A minibinder against a Salinivibrio RNA 2',3'-cyclic phosphodiesterase

A histidine lay in the midst of this site, two positions from a threonine, in a motif typical of the enzyme's family. The target was the RNA 2',3'-cyclic phosphodiesterase of Salinivibrio, and the starting binder was a helical protein of 91 residues.

Target sequence: MRLFFALGLDENVNQAARAQLTSYKNSLCGIGRAVPDQNLHLTLAFLGDVPDAYIPRLQAAVQDLQLPAFSITASTVEVWAHPRIVCATLAPSPQALLALAHHLQALPVWPAKADSHTFTPHITLRRGVKDANALDLPTLPAQTFACRRYGLYASPSSQSGEHVLRDSEGRVLYQCLHQFDLCCES

Starting binder: MNEEILEKLKEYFKEGNFSFEEQEYLYEVLEELAKEALKKTDDPEERKKIRAIRKKLIKLLEKIFRNPHSEKVYELFRKLEENLDKLEELL

Structure prediction before any mutation:
Amino acid sequence: MRLFFALGLDENVNQAARAQLTSYKNSLCGIGRAVPDQNLHLTLAFLGDVPDAYIPRLQAAVQDLQLPAFSITASTVEVWAHPRIVCATLAPSPQALLALAHHLQALPVWPAKADSHTFTPHITLRRGVKDANALDLPTLPAQTFACRRYGLYASPSSQSGEHVLRDSEGRVLYQCLHQFDLCCES
Amino acid sequence: MNEEILEKLKEYFKEGNFSFEEQEYLYEVLEELAKEALKKTDDPEERKKIRAIRKKLIKLLEKIFRNPHSEKVYELFRKLEENLDKLEELL
Repeated sequence: MRLFFALGLDENVNQAARAQLTSYKNSLCGIGRAVPDQNLHLTLAFLGDVPDAYIPRLQAAVQDLQLPAFSITASTVEVWAHPRIVCATLAPSPQALLALAHHLQALPVWPAKADSHTFTPHITLRRGVKDANALDLPTLPAQTFACRRYGLYASPSSQSGEHVLRDSEGRVLYQCLHQFDLCCES
Repeated sequence: MNEEILEKLKEYFKEGNFSFEEQEYLYEVLEELAKEALKKTDDPEERKKIRAIRKKLIKLLEKIFRNPHSEKVYELFRKLEENLDKLEELL
């Protein structure tokens, strides 16, 4: 399965913030392809193709992590010419977020990518954006999310059969395999 | 859409790296191509062929992304292009 760790941003307290970010994403008609509303997330670590037999080892490696909960504020919209996306970015990125991502990216249960990019926290809104340098986007109203858990997600693959989750437009949705709590107090 | 996939693969050869965002975009475009092809026919045998082509395309992309610097990457791109052409014939 193609696996990644992410902040789902779907805690009940985040409902209003998520709705506002979704509305902004959907208002950008004609700018690439919108990410499905249910797929909005902040990727912490992309694992690539991982054998199903290794999933219990991934869970065991992270289940005892005691990392603090935090809040993020999505306050800036950016167009990245590579990888051709419109995304929301943080200003600033909390140290707790960077620490969480660092721990997840350093897990020894799979080979590390030798040419990994610097971790830049972002929430992808639109993909396949053309002419990135010519776009002038409306201001993103700042939205704050309480991050109290993270998850292990599967992106659909060629082995995805009749159990592929889809939105009302038939677009493929990520599957949350497991959730892990962050600590409100250390 | 086929042009979008081939354009992105040409960038892959030039840069030799596919981020998570780039991989997700290519899967999304491929799923949309297959969905459009399936909309054009009710014939069970033709629909079965479309689903088989989609499955092969997904597996080819996974092999490319798993080993982007492999010596076999030329053959994988050629097979990908061949199967995209088959799918495009059904659009």

That histidine, His122, shared the target's site with Phe4, Phe46 and several arginines, and the binder met them mainly with its second helix. All structures and binding effects here came from computer modelling, and none was measured. Each design made swaps in the working design, the best binder up to that point, and was compared with it.

Design 1. The predicted verdict on Lys8→Glu with Phe20→Ile was that binding worsened. In the binder's first helix, Lys8 had sat near a like charge, the target's Arg84, while in its second, Phe20 had rested against the target's Phe4 and Phe46. The variant could not be placed reliably, so its contacts offered no explanation. Neither swap was kept.

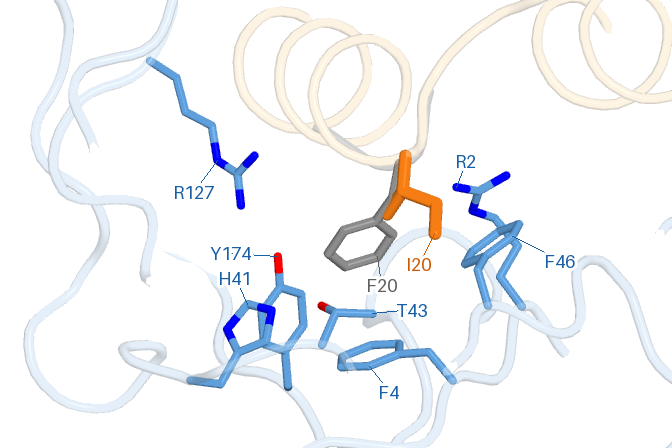
Phe20→Ile near the target's Phe4, His41 and Phe46, with the old side chain gray, the new one orange and target residues blue. In every panel, a dashed line is a polar contact in that particular model; some don't hold up in repeat predictions, and the text doesn't count them.

Design 2. Bearing Val29→Leu, the binder was predicted to bind about as strongly as before. Valine, in the second helix, had only grazed the target's Arg33, and the longer leucine settled against it. That extra contact apparently added little, and small gains and losses occurred elsewhere. Valine stayed.

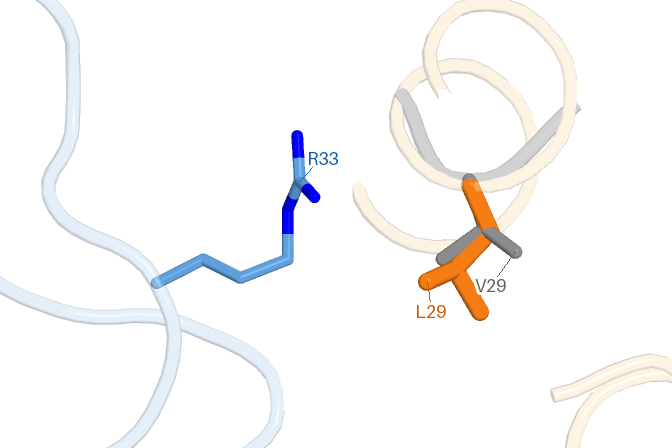
Val29→Leu beside the target's Arg33.

Design 3. With Lys8→Glu and Arg51→Lys, predicted binding moved sharply upward. Glu8 formed a salt bridge with the target's Arg84, replacing a repulsion with an attraction. In the third helix, Arg51 had lacked a steady partner, and Lys51 merely brushed the target's Glu162. The charge reversal seemed the likelier cause, but the swaps were not separated. Both entered the working design.

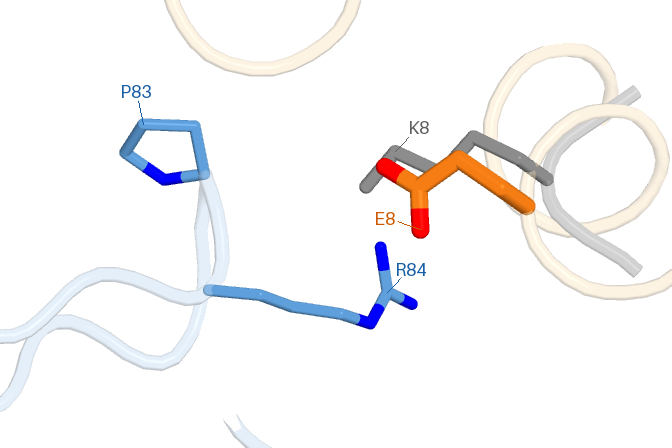
Lys8→Glu beside the target's Pro83 and Arg84.

Design 4. For Glu7→Gln with Glu22→Asp, the computed verdict was far worse binding. Position 7, in the first helix, had no lasting target contact either way, and position 22, in the second, lay against the target's Pro83 as either acid. Farther off, the binder's Ile58 and Glu62 lost hold of the target's Ser158. The local contacts did not explain so large a drop, and both swaps were discarded.

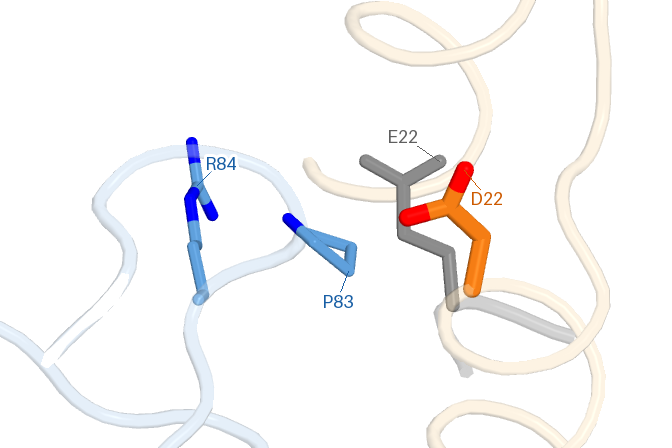
Glu22→Asp near the target's Pro83 and Arg84.

Design 5. Carrying Phe20→Ser and Lys35→Tyr, the binder was expected to bind less strongly. Ser20 still touched the target's Phe46 and hydrogen-bonded to its Asp115, but gave up the ring's contacts with Phe4 and His41. Farther along the second helix, Tyr35 traded a hydrogen bond to the target's Glu169 backbone for packing against its Arg166 and Gly170. The binder's Glu8 also lost its salt bridge. Losing the ring was a plausible cause, though not an isolated one, and neither swap survived.

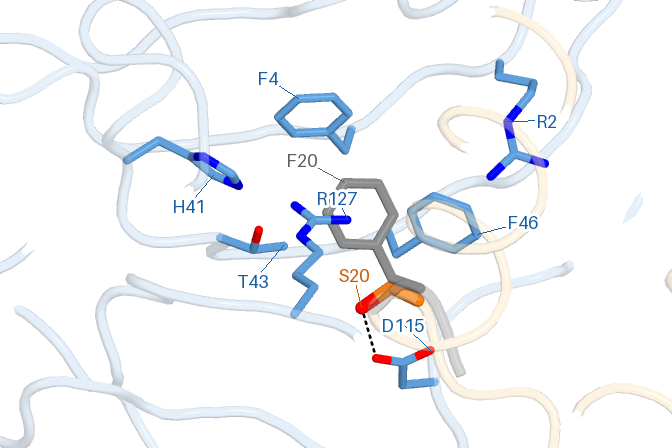
Phe20→Ser among the target's Phe4, His41, Phe46 and Asp115.

Design 6. Glu8→Val sent predicted binding in no clear direction. The salt bridge to the target's Arg84 disappeared, and valine scarcely reached that residue. The bridge therefore seemed dispensable: whatever position 8 had contributed in design 3 may have come from removing the positive lysine. The working design retained Glu8.

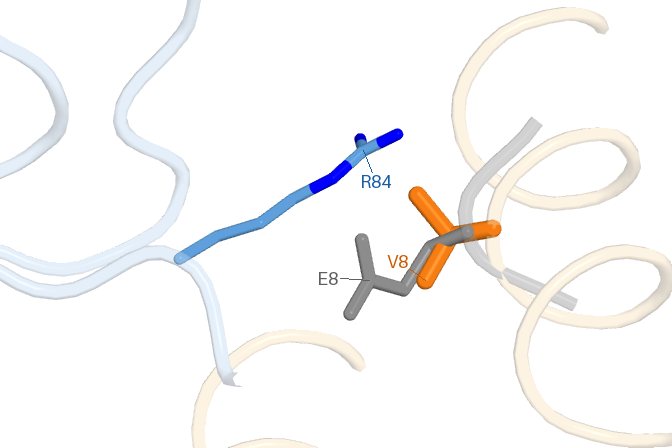
Glu8→Val beside the target's Arg84.

Design 7. The modelled verdict on Glu28→Asp was improved binding. Glutamate, midway along the second helix, had paired with the target's Arg127. Aspartate, with the same charge on a side chain one carbon shorter, bridged to the target's Arg33 and Arg171 instead. The shorter reach presumably placed the charge better among these arginines. Asp28 was carried forward.

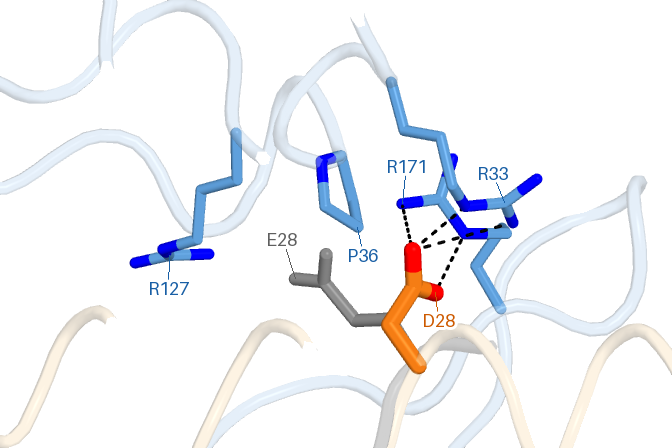
Glu28→Asp among the target's Arg33, Arg127 and Arg171.

Design 8. With Phe20→Pro alone, the binder was predicted to bind far less strongly. Phenylalanine had nestled against the target's Phe4, His41 and Phe46, and the proline variant found no dependable placement. Proline removes the aromatic ring and also constrains the backbone, so either effect could have been responsible. Phe20 remained.

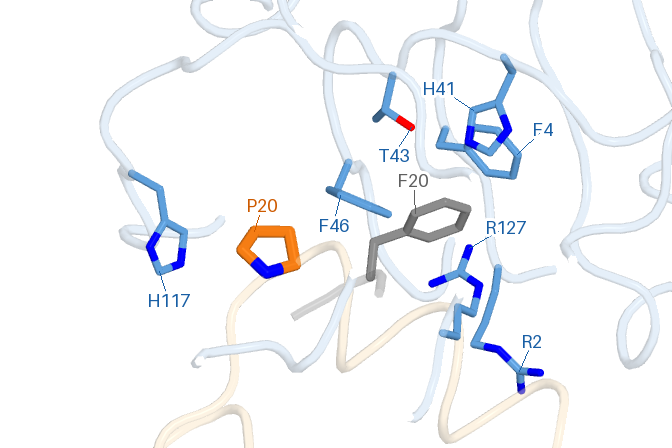
Phe20→Pro near the target's Phe4, His41 and Phe46.

Design 9. Under Glu24→Met and Tyr25→Asp, neighbors in the second helix, computed binding went steeply downward. Glu24 had formed a salt bridge with the target's Arg2 and hydrogen bonds with its Ser155 and Tyr174, whereas methionine only leaned on Tyr174. Tyr25 had covered the target's Arg33, Arg127 and Gly128. Asp25 still touched Arg127 and paired with Arg33, while the binder's Asp28 lost its bridges. Either the missing Glu24 network or competition between the aspartates could have hurt. The pair was rejected.

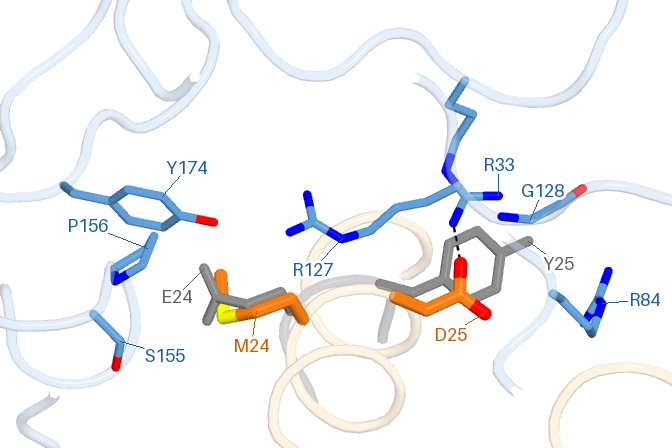
Glu24→Met and Tyr25→Asp near the target's Arg33, Arg127, Ser155 and Tyr174.

Design 10. The prediction for Glu8→Val with Tyr25→Asp was improved binding. This time Asp25 paired with the target's Arg84, and Val8 packed against that same arginine. In the binder's first helix, Glu4 switched from the target's Lys130 to Arg84, and Tyr12 gained contact with the target's Pro83. Val8 alone had been neutral on an earlier working design, which pointed to Asp25 or the combination: removing Glu8 may have freed the arginine for new partners. It also made Met24 the stronger suspect in design 9. Both swaps joined the working design.

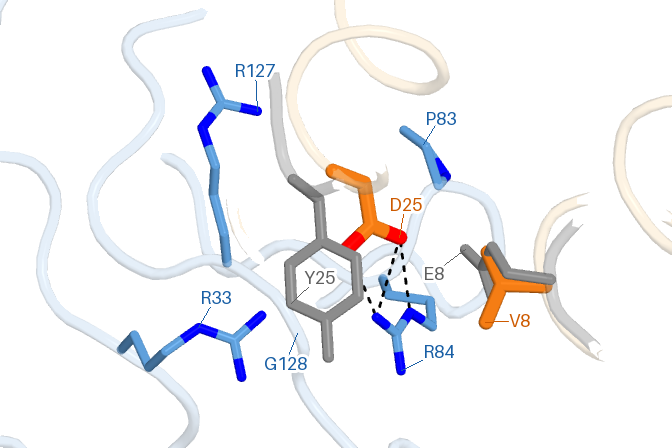
Tyr25→Asp and Glu8→Val near the target's Arg33, Arg84 and Arg127.

Design 11. Bearing Tyr27→Phe, the binder was expected to bind with essentially unchanged strength. Either ring, projecting from the second helix, lay against the target's Arg2, suggesting that tyrosine's hydroxyl contributed little. The binder's Glu24 picked up a hydrogen bond to the target's Ser155 without evident benefit. Tyrosine was retained.

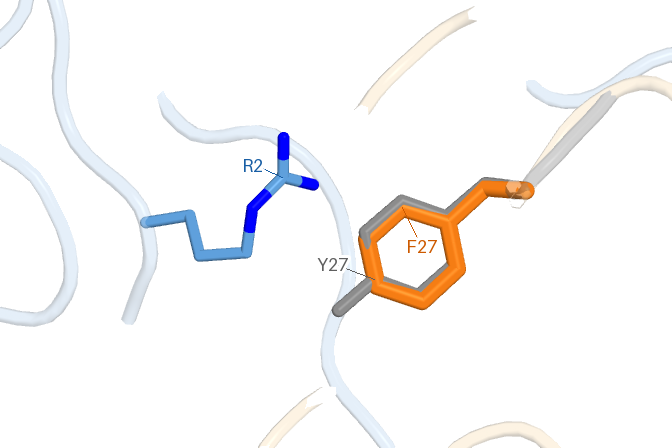
Tyr27→Phe beside the target's Arg2.

Design 12. Tyr27→Phe together with Lys59→Gln left predicted binding level. The ring again met the target's Arg2, and glutamine, in the third helix, touched the target's Ser158 as lysine had. That contact apparently needed no positive charge. Neither swap was adopted.

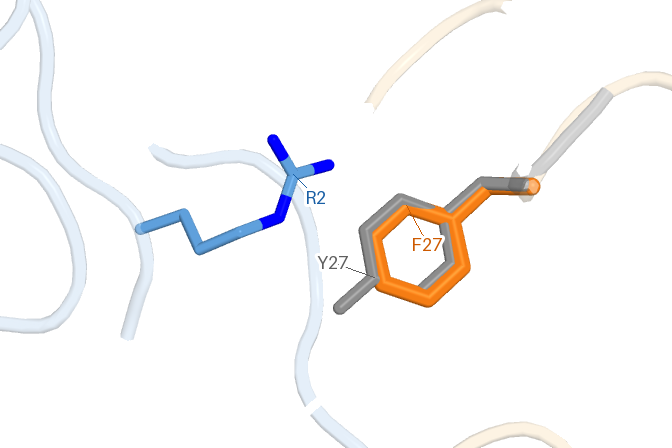
Tyr27→Phe, from the design that also carried Lys59→Gln, beside the target's Arg2.

Design 13. On Phe20→Leu with Asp25→Glu, the computed verdict was much worse binding. Leucine kept contact with the target's Phe4 and Phe46 but not its His41. Glu25 preserved the bridge to the target's Arg84, yet the binder's Val8 no longer packed against that arginine, and its Tyr12 slipped off the target's His82. Both swaps looked conservative, so ring shape, acid length or both probably mattered. Both were dropped.

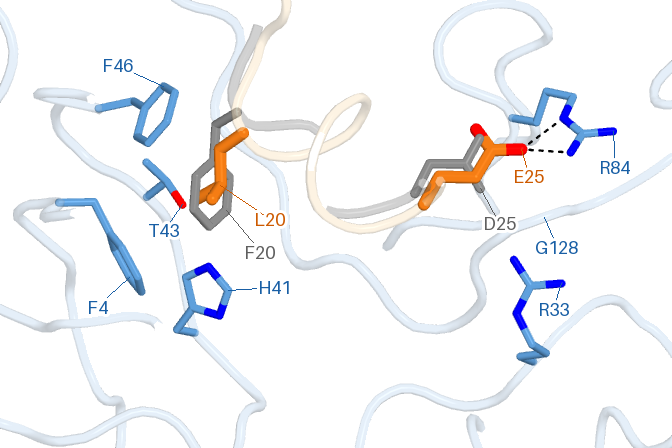
Phe20→Leu and Asp25→Glu near the target's Phe4, His41, Phe46 and Arg84.

Design 14. With Glu21→Phe and Lys59→Leu, the binder was predicted to bind much less strongly. Glu21, early in the second helix, had hydrogen-bonded to the target's His122 and Thr124 and paired with its Arg127, while Lys59 had simply touched the target's Ser158. No trustworthy complex emerged. A bulky nonpolar ring could not replace those polar bonds, making Phe21 the likelier cause, although it was not tried alone. The working design stood.

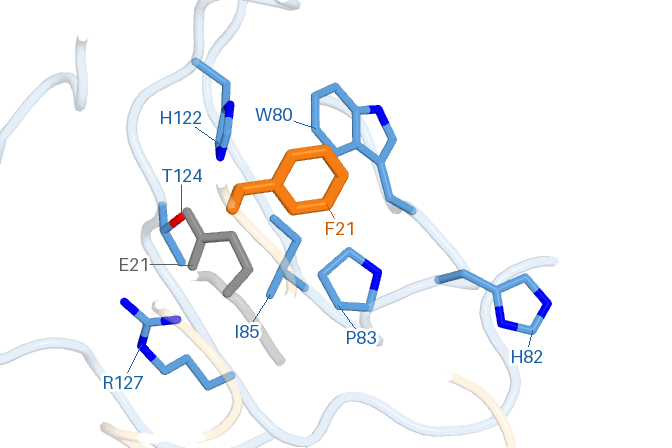
Glu21→Phe near the target's Pro83, His122, Thr124 and Arg127.

Design 15. Phe20→Pro with Glu31→Ser took modelled binding far downward. Proline touched the target's Phe46 but missed its Phe4 and His41. Later in the same helix, Ser31 gave up glutamate's salt bridge with the target's Arg166 and its packing on Val172. Proline had been very costly by itself in design 8, so it could have accounted for this loss too. Neither swap was kept.

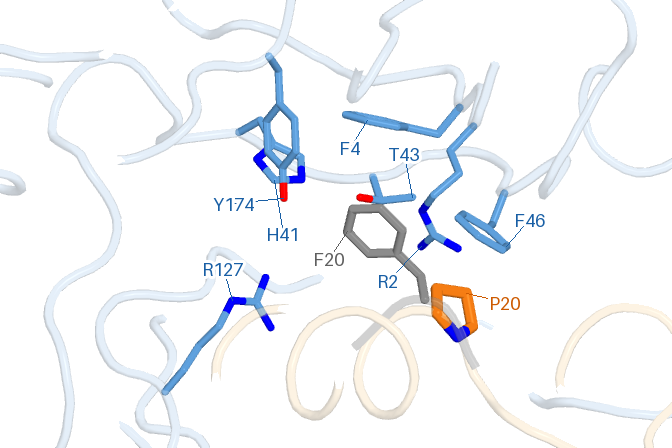
Phe20→Pro among the target's Phe4, His41 and Phe46.

Design 16. For Glu31→Ser with Ile58→Ala, the predicted verdict was steady binding. Ser31 again lost the target's Arg166 and Val172, and Ala58, in the third helix, only skimmed the Ser158 that isoleucine had pressed against on the target. Meanwhile the binder's Glu24 gained hydrogen bonds to the target's Ser155 and Ser157. The lost contacts were presumably minor or compensated. The working design did not change.

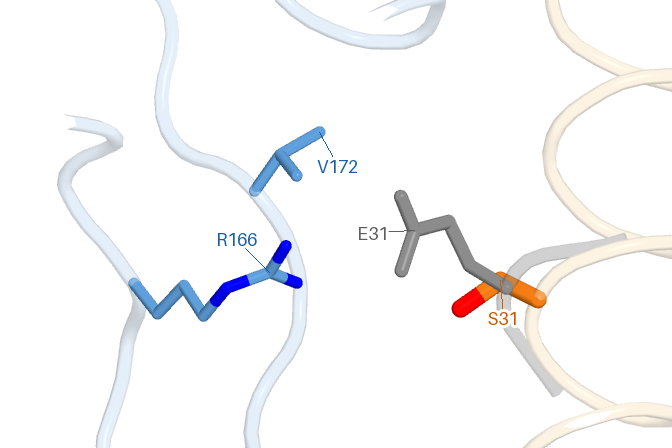
Glu31→Ser near the target's Arg166 and Val172.

Design 17. Carrying Val29→Leu and Ile58→Ala, the binder was expected to bind about as well as before. Leucine, like valine, made only glancing contact with the target's Arg33 and Arg84, and alanine this time stayed against the target's Ser158. Side-chain size seemed to matter little at either position. Both swaps were set aside.

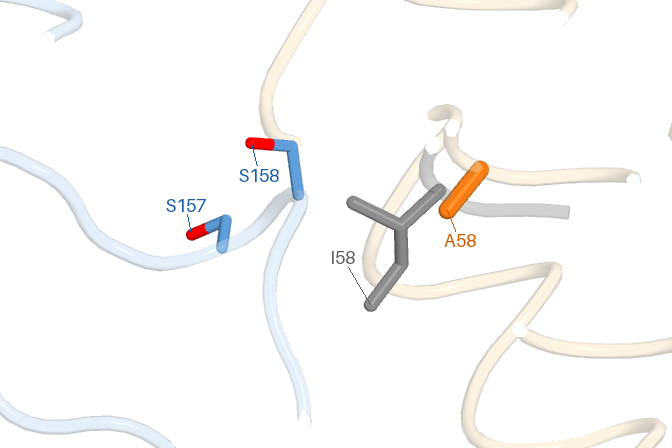
Ile58→Ala beside the target's Ser157 and Ser158.

Design 18. With Lys35→Met, predicted binding moved neither up nor down appreciably. Lysine's hydrogen bond to the target's Glu169 backbone gave way to methionine resting on the target's Gly170. The bond thus appeared replaceable, which lent some support to Ser20 as the liability in design 5. Lys35 stayed.

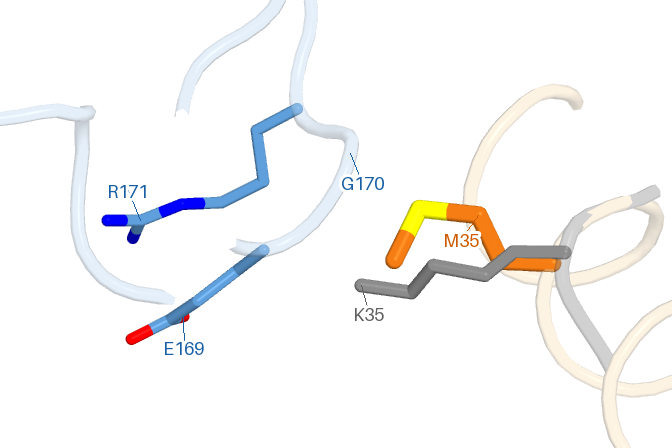
Lys35→Met near the target's Glu169, Gly170 and Arg171.

The best binder overall was design 10, which differed from the start by Lys8→Val, Tyr25→Asp, Glu28→Asp and Arg51→Lys. It was predicted to bind far better than the starting binder, and its interface was modelled with confidence.

Final binder: MNEEILEVLKEYFKEGNFSFEEQEDLYDVLEELAKEALKKTDDPEERKKIKAIRKKLIKLLEKIFRNPHSEKVYELFRKLEENLDKLEELL

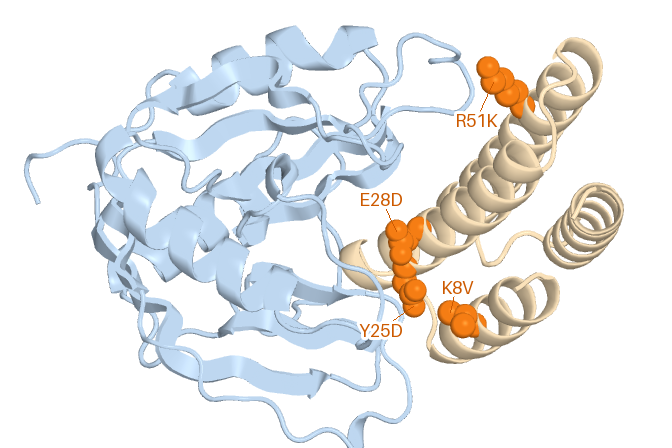
The whole final complex, with the target pale blue, the binder pale orange and the side chains that differ from the start as orange spheres.

So what did this target want? The predictions favored a second helix that offered an aromatic ring followed by well-placed acids. Phenylalanine at binder position 20 fitted against the target's Phe4, His41 and Phe46, and every design that replaced it fared worse, though only proline was tried alone. Glutamates were favored at position 21, facing the target's His122, Thr124 and Arg127, and at position 24, facing its Arg2 and Tyr174, on the evidence of paired swaps. The shorter aspartate was preferred at position 28, near the target's Arg33, and probably at position 25, where it joined the binder's Glu4 and Val8 around the target's Arg84.

Binder positions 27, 29, 31, 35, 58 and 59 appeared more forgiving, each accepting a swap in a design with little predicted change. The predictions argued against a positive charge at position 8, proline or a smaller side chain at 20, and nonpolar residues at 21 or 24. They also gave reason for caution about changing an acid's length: on this arginine-rich surface, they favored putting a negative charge at just the right reach.